Binder design against a Boletales DNA 3'-5' helicase

The target is a DNA 3'-5' helicase from Boletales, and the sequence shown may be only one domain of it.

Target sequence: MSSRQNVIPSIDEISATVYSTFRFQPCPWQIRSARAQLEAKDVITISPTGSGKTLCFWIPLLFHNRVMILITPLNILGDKNVDELKDINIPAICLKAKSATDKAFKDIAAAKYRVIIVSPERVLSDKRFDILWAN

Starting binder, a nanobody: QVQLVESGGGLVQAGGSLRLSCAASGFDVDVWRMEWYRQAPGKEREGVAVIYPGGHGTRYADSVKGRFTISRDNAKNTVYLQMNSLKPEDTAVYYCNVNIQRVFGPLTDYWGQGTQVTVSA

Predicted starting complex, target first:
């Protein structure tokens, strides 16, 4: 086993952690989706608004150290996602017109957040994202 | 600038205890999964303990379960390894580790310099 990758959790460990964190038992497909994300880097999931599939995205954050960028067109969904992640002690920021400050981008660059939630329009238009990409 | 500084190693008799510290700077220990590794002479580096972010659990190598406890103090930004019932087989250099992904960047490993633990028979 690799010294750095000996922490991919078993199905039982994922189930136990999800129960302790969210107080429900995940379905087998939720566990398999989470394990696939932990094992692979390039997973694209397109989900309808309000589908309840955000859990599949949150579970891997409990185990790995990757940063997630969640692109969503609806600001109220972004705020809901930040609240959900706060409830499980995962720091997240939703970048909106009022919150997309120089300080917010500085904090993002300093690895203060695990999840950054942003609209497609803002990713394409705010030049401060170019600075993050240059890092 | 991410830095990890281990301390607390030393010479101890079998059956004794040591507490290792990993003082972190440049990131928050509660946000990122952190790990302890060890490397004995002539052996490969092996994982010892893991603490998951946000209070979501810990994991241990079978050889240390029940004897070692990983913990963190968010106020001091420090991760600990409490080692009890030490055996000569625990003799190694102990390393603190974190890997961190910057936005749009690769996962980057950060290691401390290591602290020597020697357990005499």
């Amino acid at each position: 086993m690799s010294s750095r990758q000996n922490v991919i959790p078993s199905i039982d460990e994922i189930s136990a952690t999800v129960y302790s964190t969210f107080r429900f038992q995940p379905c087998p497909w939720q566990i398999r989706s989470a394990r696939a994300q932990l094992e692979a880097k390039d997973v694209i999931t397109i989900s309808p608004t309000g589908s309840g599939k955000t859990l599949c995205f949150w579970i891997p954050l409990l185990f790995h150290n990757r940063v997630m960028i969640l692109i969503t067109p609806l600001n109220i969904l972004g705020d809901k996602n930040v609240d959900e992640l706060k409830d499980i002690n995962i720091p997240a920021i939703c970048l909106k017109a009022k919150s997309a400050t120089d300080k917010a981008f500085k904090d993002i660059a300093a690895a203060k957040y695990r999840v950054i939630i942003v609209s497609p329009e803002r990713v394409l238009s705010d030049k401060r994202f170019d600075i993050l990409w240059a890092n | 600038q991410v830095q990890l500084v281990e301390s607390g190693g030393g010479l101890v008799q079998a059956g004794g205890s040591l507490r290792l510290s990993c003082a972190a700077s440049g990131f928050d220990v509660d946000v990122w999964r952190m790990e302890w590794y060890r490397q004995a002479p002539g052996k490969e580096r092996e994982g010892v303990a893991v603490i998951y972010p946000g209070g979501h659990g810990t994991r241990y190598a079978d050889s240390v379960k029940g004897r070692f406890t990983i913990s963190r103090d968010n106020a001091k930004n420090t991760v600990y390894l409490q080692m009890n019932s030490l055996k000569p087989e625990d003799t190694a250099v102990y390393y603190c580790n974190v890997n961190i992904q910057r936005v749009f960047g690769p996962l980057t490993d950060y290691w401390g310099q290591g602290t020597q633990v020697t357990v005499s028979a």

Every structure and every binding outcome below was computed with a model, not measured at the bench.

The first mutant carries two changes, R102V and D109N, both in the binder's CDR3 loop (residues are counted straight along each chain). The modelled interaction stays about as strong as before, so the starting design remains the running best. R102 lies only loosely near the target's A109, A110 and A111, and V102 keeps just a faint contact with A109. D109 forms a salt bridge with the target's R4, which N109 loses because asparagine carries no charge. With both changes made together, a small effect of either one could be hidden by the other.

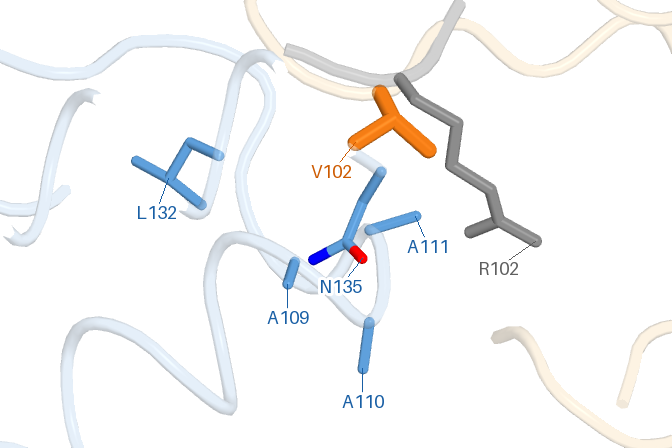
Close-up of R102V near the target's A109, A110 and A111, with the old side chain in gray, the new one in orange and the target's residues in blue. Each close-up shows one of several predicted models, with close polar atoms joined by dashes; a bond that most other predictions lack is treated as absent in the text.

The next mutant has one change, G54Q, in CDR2. It is predicted to impair binding severely, and the running best stays as it was. G54 has no side chain, and its backbone hydrogen-bonds to the target's N89. In the mutant, the model finds no settled position for Q54, and that bond is no longer seen. A likely reason is that a long side chain is hard to fit where glycine sat.

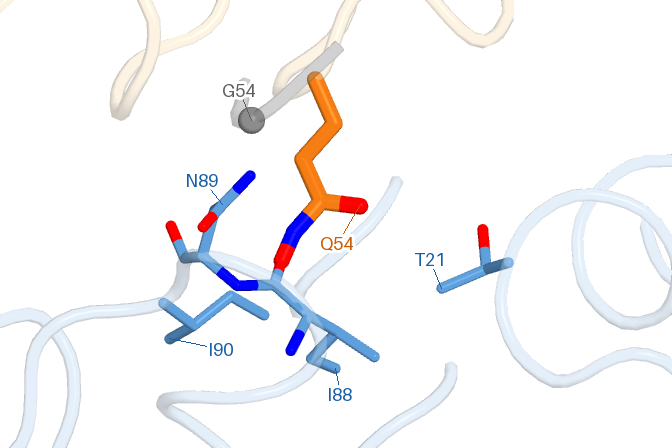
Close-up of G54Q beside the target's T21, I88, N89 and I90.

The same position is changed again in G54T. This mutant comes out behind in the prediction, though by less than G54Q, and it is not carried forward. Again the backbone bond to the target's N89 disappears and the new side chain has no well-defined place. Threonine is smaller than glutamine, which may be why the predicted loss is smaller.

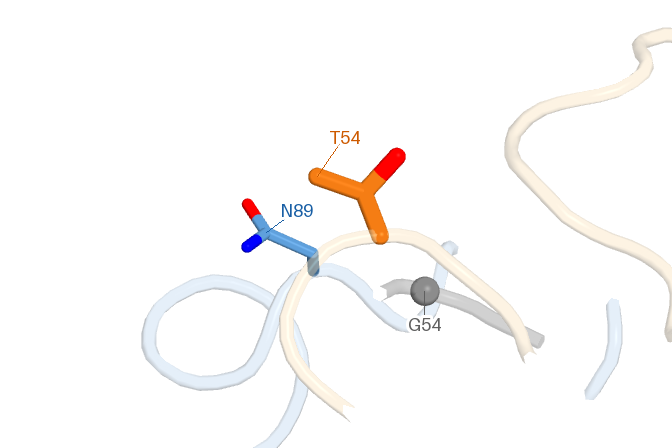
Close-up of G54T beside the target's N89.

Two changes come together in the next mutant: V50T in CDR2 and N99D in CDR3. It is expected to enhance affinity and becomes the running best. Residue 50 has no steady contact with the target before or after. At position 99 the backbone bond to the target's N65 is kept, while the D99 side chain adds a hydrogen bond to N65 and packs against it. A polar, charged side chain plausibly suits this polar neighbor. The new contacts point to N99D, but the pair was not separated, so V50T may also contribute.

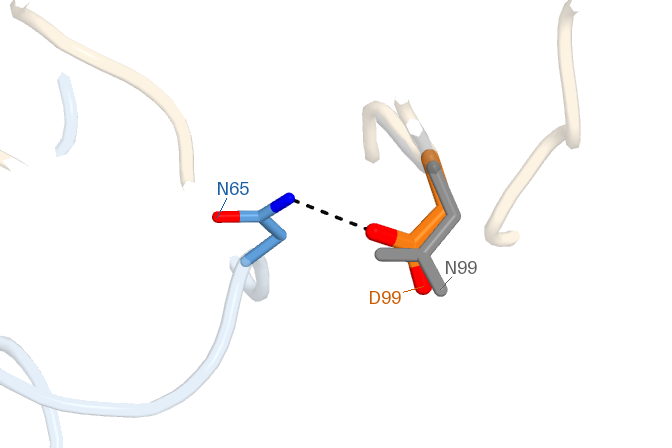
Close-up of N99D beside the target's N65.

P53W, in CDR2, replaces a compact proline with the largest natural side chain. A large predicted loss follows, and the running best is kept. P53 rests against the target's L62, whereas the model cannot place W53 with any certainty. Tryptophan's bulk is probably too much for the space here.

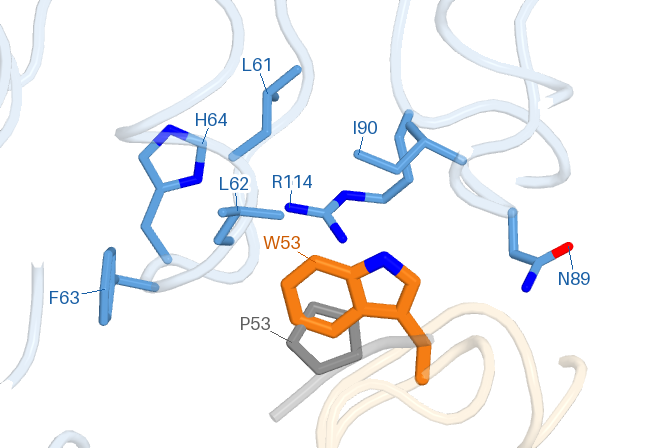
Close-up of P53W among the target's L61, L62, H64 and R114.

The next mutant pairs Q101L with F104H, both in CDR3. Its modelled interaction is far weaker, so neither change is carried forward. The Q101 side chain packs on the target's R66 and hydrogen-bonds to the backbone of V67; L101 keeps the packing but, being a hydrocarbon, cannot make the bond. F104 sits against the target's I69, F129, L132 and W133, a greasy, partly aromatic patch, while H104 has only slight contact with A109, I131 and A134. R102 gains a side-chain hydrogen bond to the backbone of A109, which evidently does not compensate. Both losses are plausible causes, and this mutant cannot tell them apart.

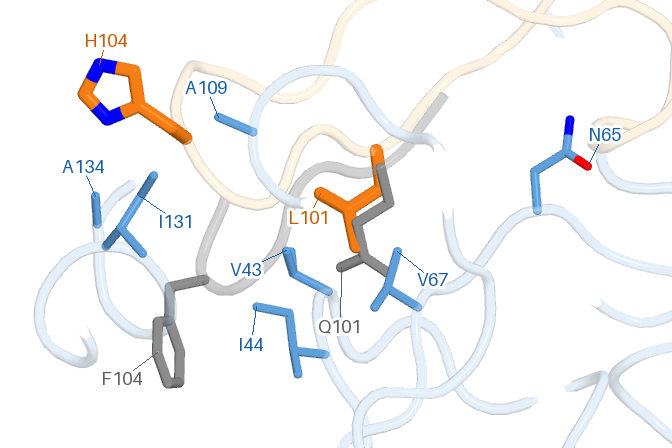
Close-up of Q101L and F104H near the target's V67, A109, I131 and A134.

D99Y revisits the CDR3 position changed earlier. This mutant is predicted to bind less well than the running best, which stands. Y99 keeps the backbone bond to the target's N65 and still packs on it, but the side-chain hydrogen bond is gone. Nearby, L107 loses its packing on N65, and V103 leaves the target's I116 for V67. A large aromatic ring is perhaps a poorer match than a small acid beside N65.

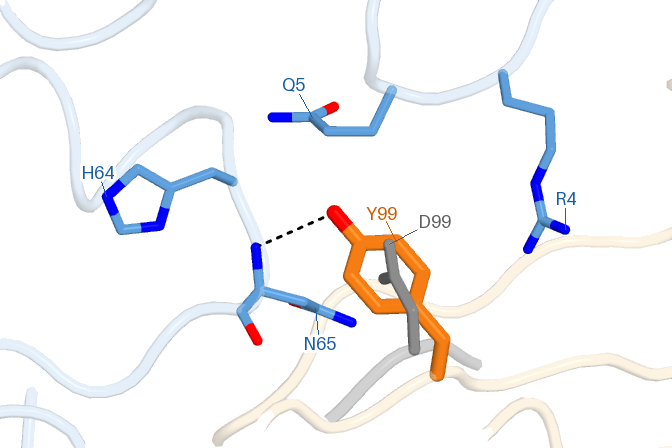
Close-up of D99Y near the target's R4, Q5, H64 and N65.

D109G, also in CDR3, removes a whole side chain. No clear change in affinity is predicted, and the running best is retained. The salt bridge between D109 and the target's R4, present in the starting model, is not steady in the running best used for this comparison, so there is little for glycine to lose. The side-chain bond from D99 to the target's N65 also drops out, without a visible cost in the prediction.

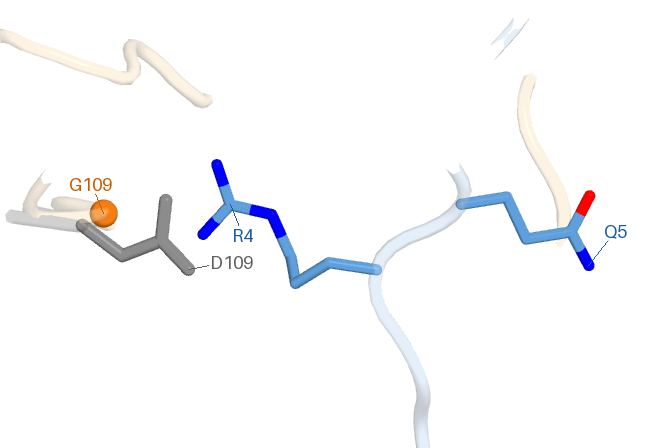
Close-up of D109G near the target's R4 and Q5.

In the next mutant the change is R102H, in CDR3. It comes out ahead in the prediction and becomes the running best. R102 has only a faint contact with the target's A109, and H102 has no steady contact at all. Next to it, Q101 exchanges its side-chain bond to the backbone of V67 for a backbone-to-backbone bond with N65. These contacts do not really explain the predicted gain.

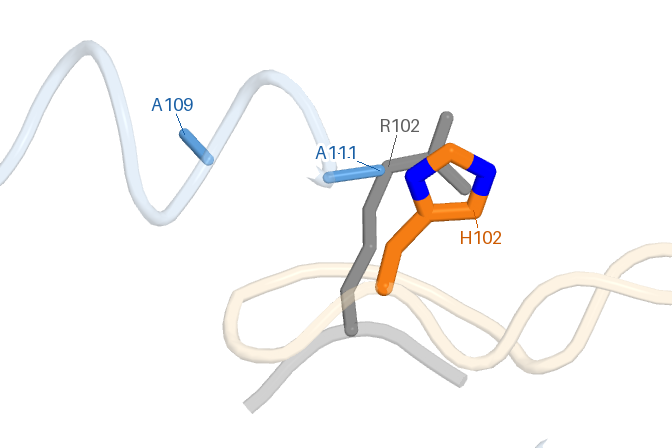
Close-up of R102H near the target's A109 and A111.

Two framework changes, E46R and G47Y, are made together. The modelled interaction is essentially level with that of the running best, which does not change. Residue 46 has no steady contact in either form, charge reversal included. G47 touches nothing on the target, while Y47 packs on its Q5. The extra contact brings no predicted benefit, perhaps because it lies at the edge of the interface, though an opposing effect from E46R cannot be excluded.

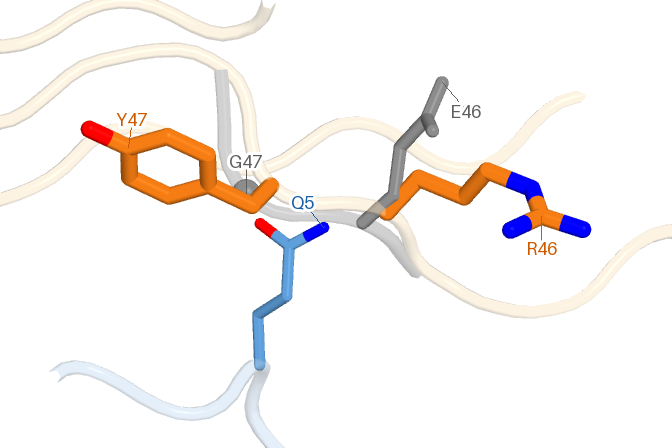
Close-up of G47Y and E46R near the target's Q5.

D99T returns to CDR3. Predicted affinity is about the same, so the running best is kept. In the current model D99 packs on the target's R4 and N65, forms a salt bridge with R4 and bonds to N65 through its backbone. T99 retains only the backbone bond, and the salt bridge from D109 to R4 disappears too. Yet the prediction hardly moves. The binder's R33, also positively charged, no longer sits close to R4, and relief of that repulsion may offset what is lost.

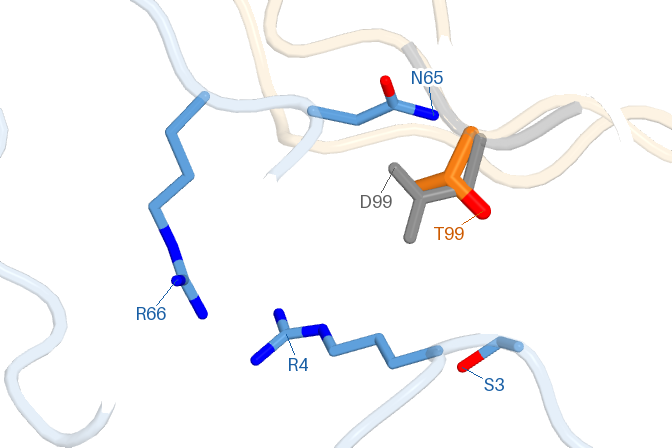
Close-up of D99T near the target's R4 and N65.

P53Y puts a tyrosine into CDR2 where the proline was. This mutant is expected to reduce affinity sharply, and it is set aside. On contacts alone it looks attractive: P53 only packs on the target's L62, whereas Y53 packs on L61, L62 and R114 and hydrogen-bonds to R114 and to the backbone of L61. The contacts therefore don't explain the result. The cost of fitting a large ring, as with W53, is one possibility.

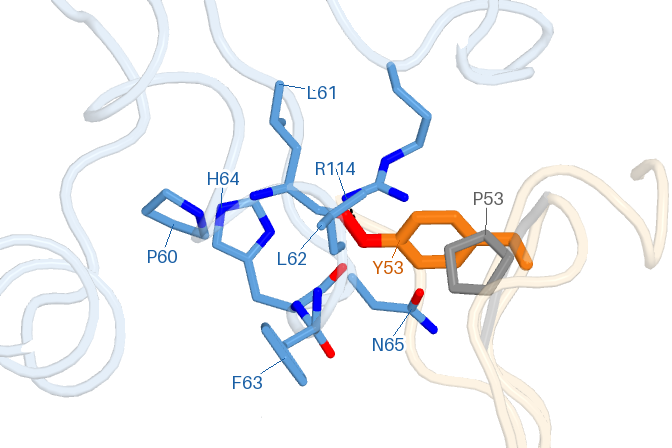
Close-up of P53Y among the target's L61, L62 and R114.

P53E tries an acidic side chain at the same position. Once more there is a large predicted loss, and the running best is unchanged. The packing of P53 on the target's L62 is gone, and the model gives E53 no dependable position, even with the positively charged R114 in the neighborhood. A charged group is likely a poor partner for the greasy L62.

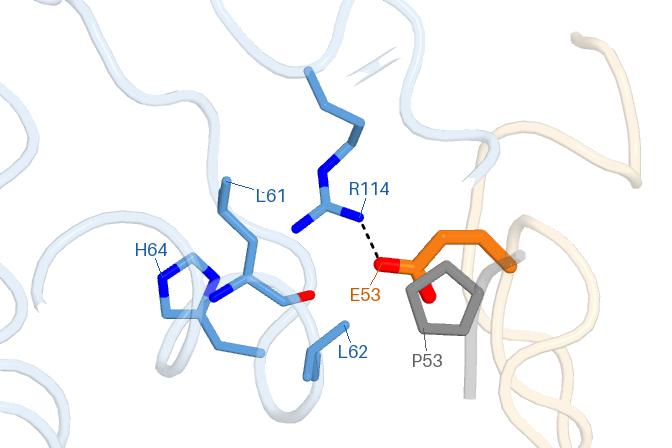
Close-up of P53E near the target's L61, L62, H64 and R114.

P53A trims the same residue to a single methyl group. The modelled interaction gets stronger, and this mutant becomes the running best. A53 makes only slight contact with the target's L62 and R114, less than P53 did, while the binder's R33 now packs on N65. A small, uncharged side chain seems to be easier to accommodate here than a large or charged one.

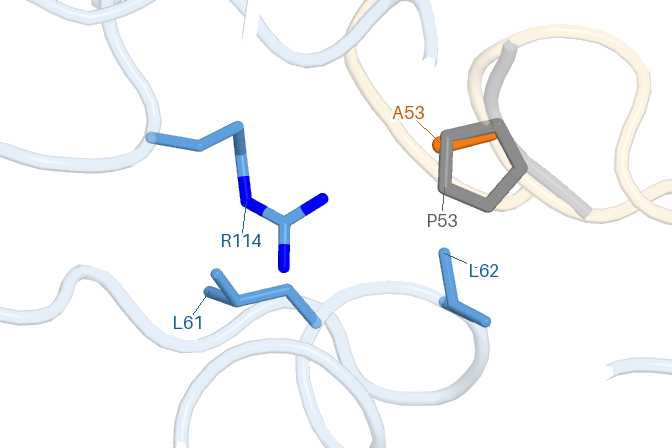
Close-up of P53A near the target's L61, L62 and R114.

G54Y places a large aromatic residue in CDR2, next to A53. Binding is predicted to be much weaker, and the change is not kept. Y54 packs on the target's N89, I90 and P91, but the backbone bond to N89 is lost. So are the salt bridge from D28 to K112 and the side-chain bonds from Y37 to the backbone of Q5 and from H56 to the backbone of I88. The bulky ring may disturb the fit beyond its own position.

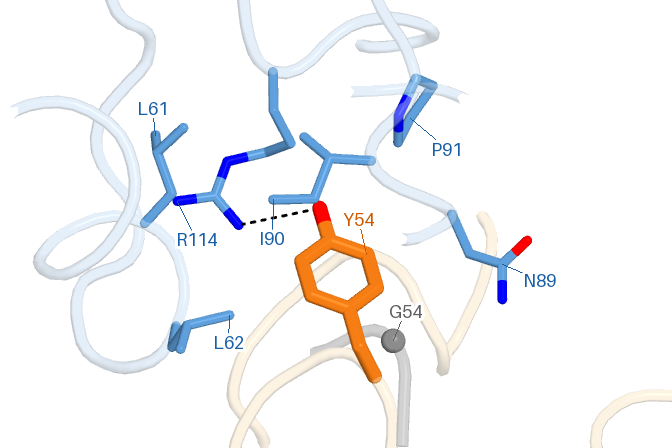
Close-up of G54Y near the target's N89, I90 and P91.

The overall best is therefore the mutant that carries V50T, N99D, R102H and P53A. It is predicted to bind far better than the starting design, though its modelled interface is only moderately certain.

Final binder sequence: QVQLVESGGGLVQAGGSLRLSCAASGFDVDVWRMEWYRQAPGKEREGVATIYAGGHGTRYADSVKGRFTISRDNAKNTVYLQMNSLKPEDTAVYYCNVDIQHVFGPLTDYWGQGTQVTVSA

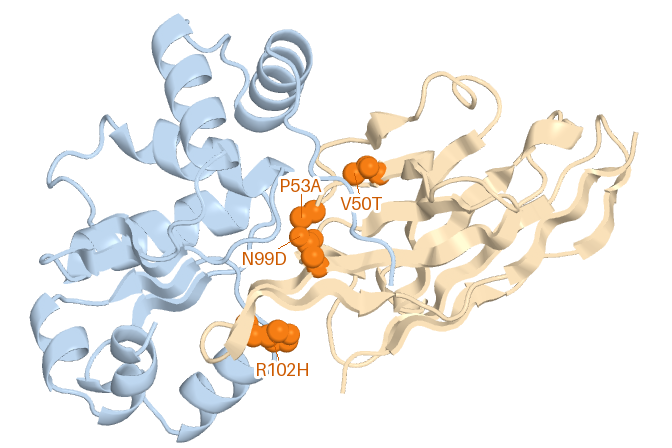
The whole final complex, with the target in pale blue, the binder in pale orange and the side chains that differ from the start as orange spheres.

What do the predictions favor against this target? In CDR2, position 53 calls for something small and uncharged: alanine comes out ahead of proline, while tryptophan, tyrosine and glutamate all fall far behind. Position 54 is best left as glycine, whose backbone bonds to the target's N89; threonine, glutamine and tyrosine all cost predicted affinity.

In CDR3, position 99 appears to favor a small polar residue near the target's N65 and R4. Aspartate and threonine are about equal there, and tyrosine is worse. Q101 and F104 are worth keeping as a polar and an aromatic contact, although they were only changed together. Histidine is favored at 102 for reasons the contacts leave open, and position 109 tolerates the loss of its acid.

Other contacts in the final model were never tested by a change. They include R59 with the target's E13, D28 with K112, E35 with R4, and H56 with T21, L62 and I88. Opposite charges suit the first three, so keeping them is sensible but unproven. Above all, avoid bulk at 53 and 54, and don't take added contacts as proof of better binding: Y53 and Y54 both gain packing and are still predicted to do much worse.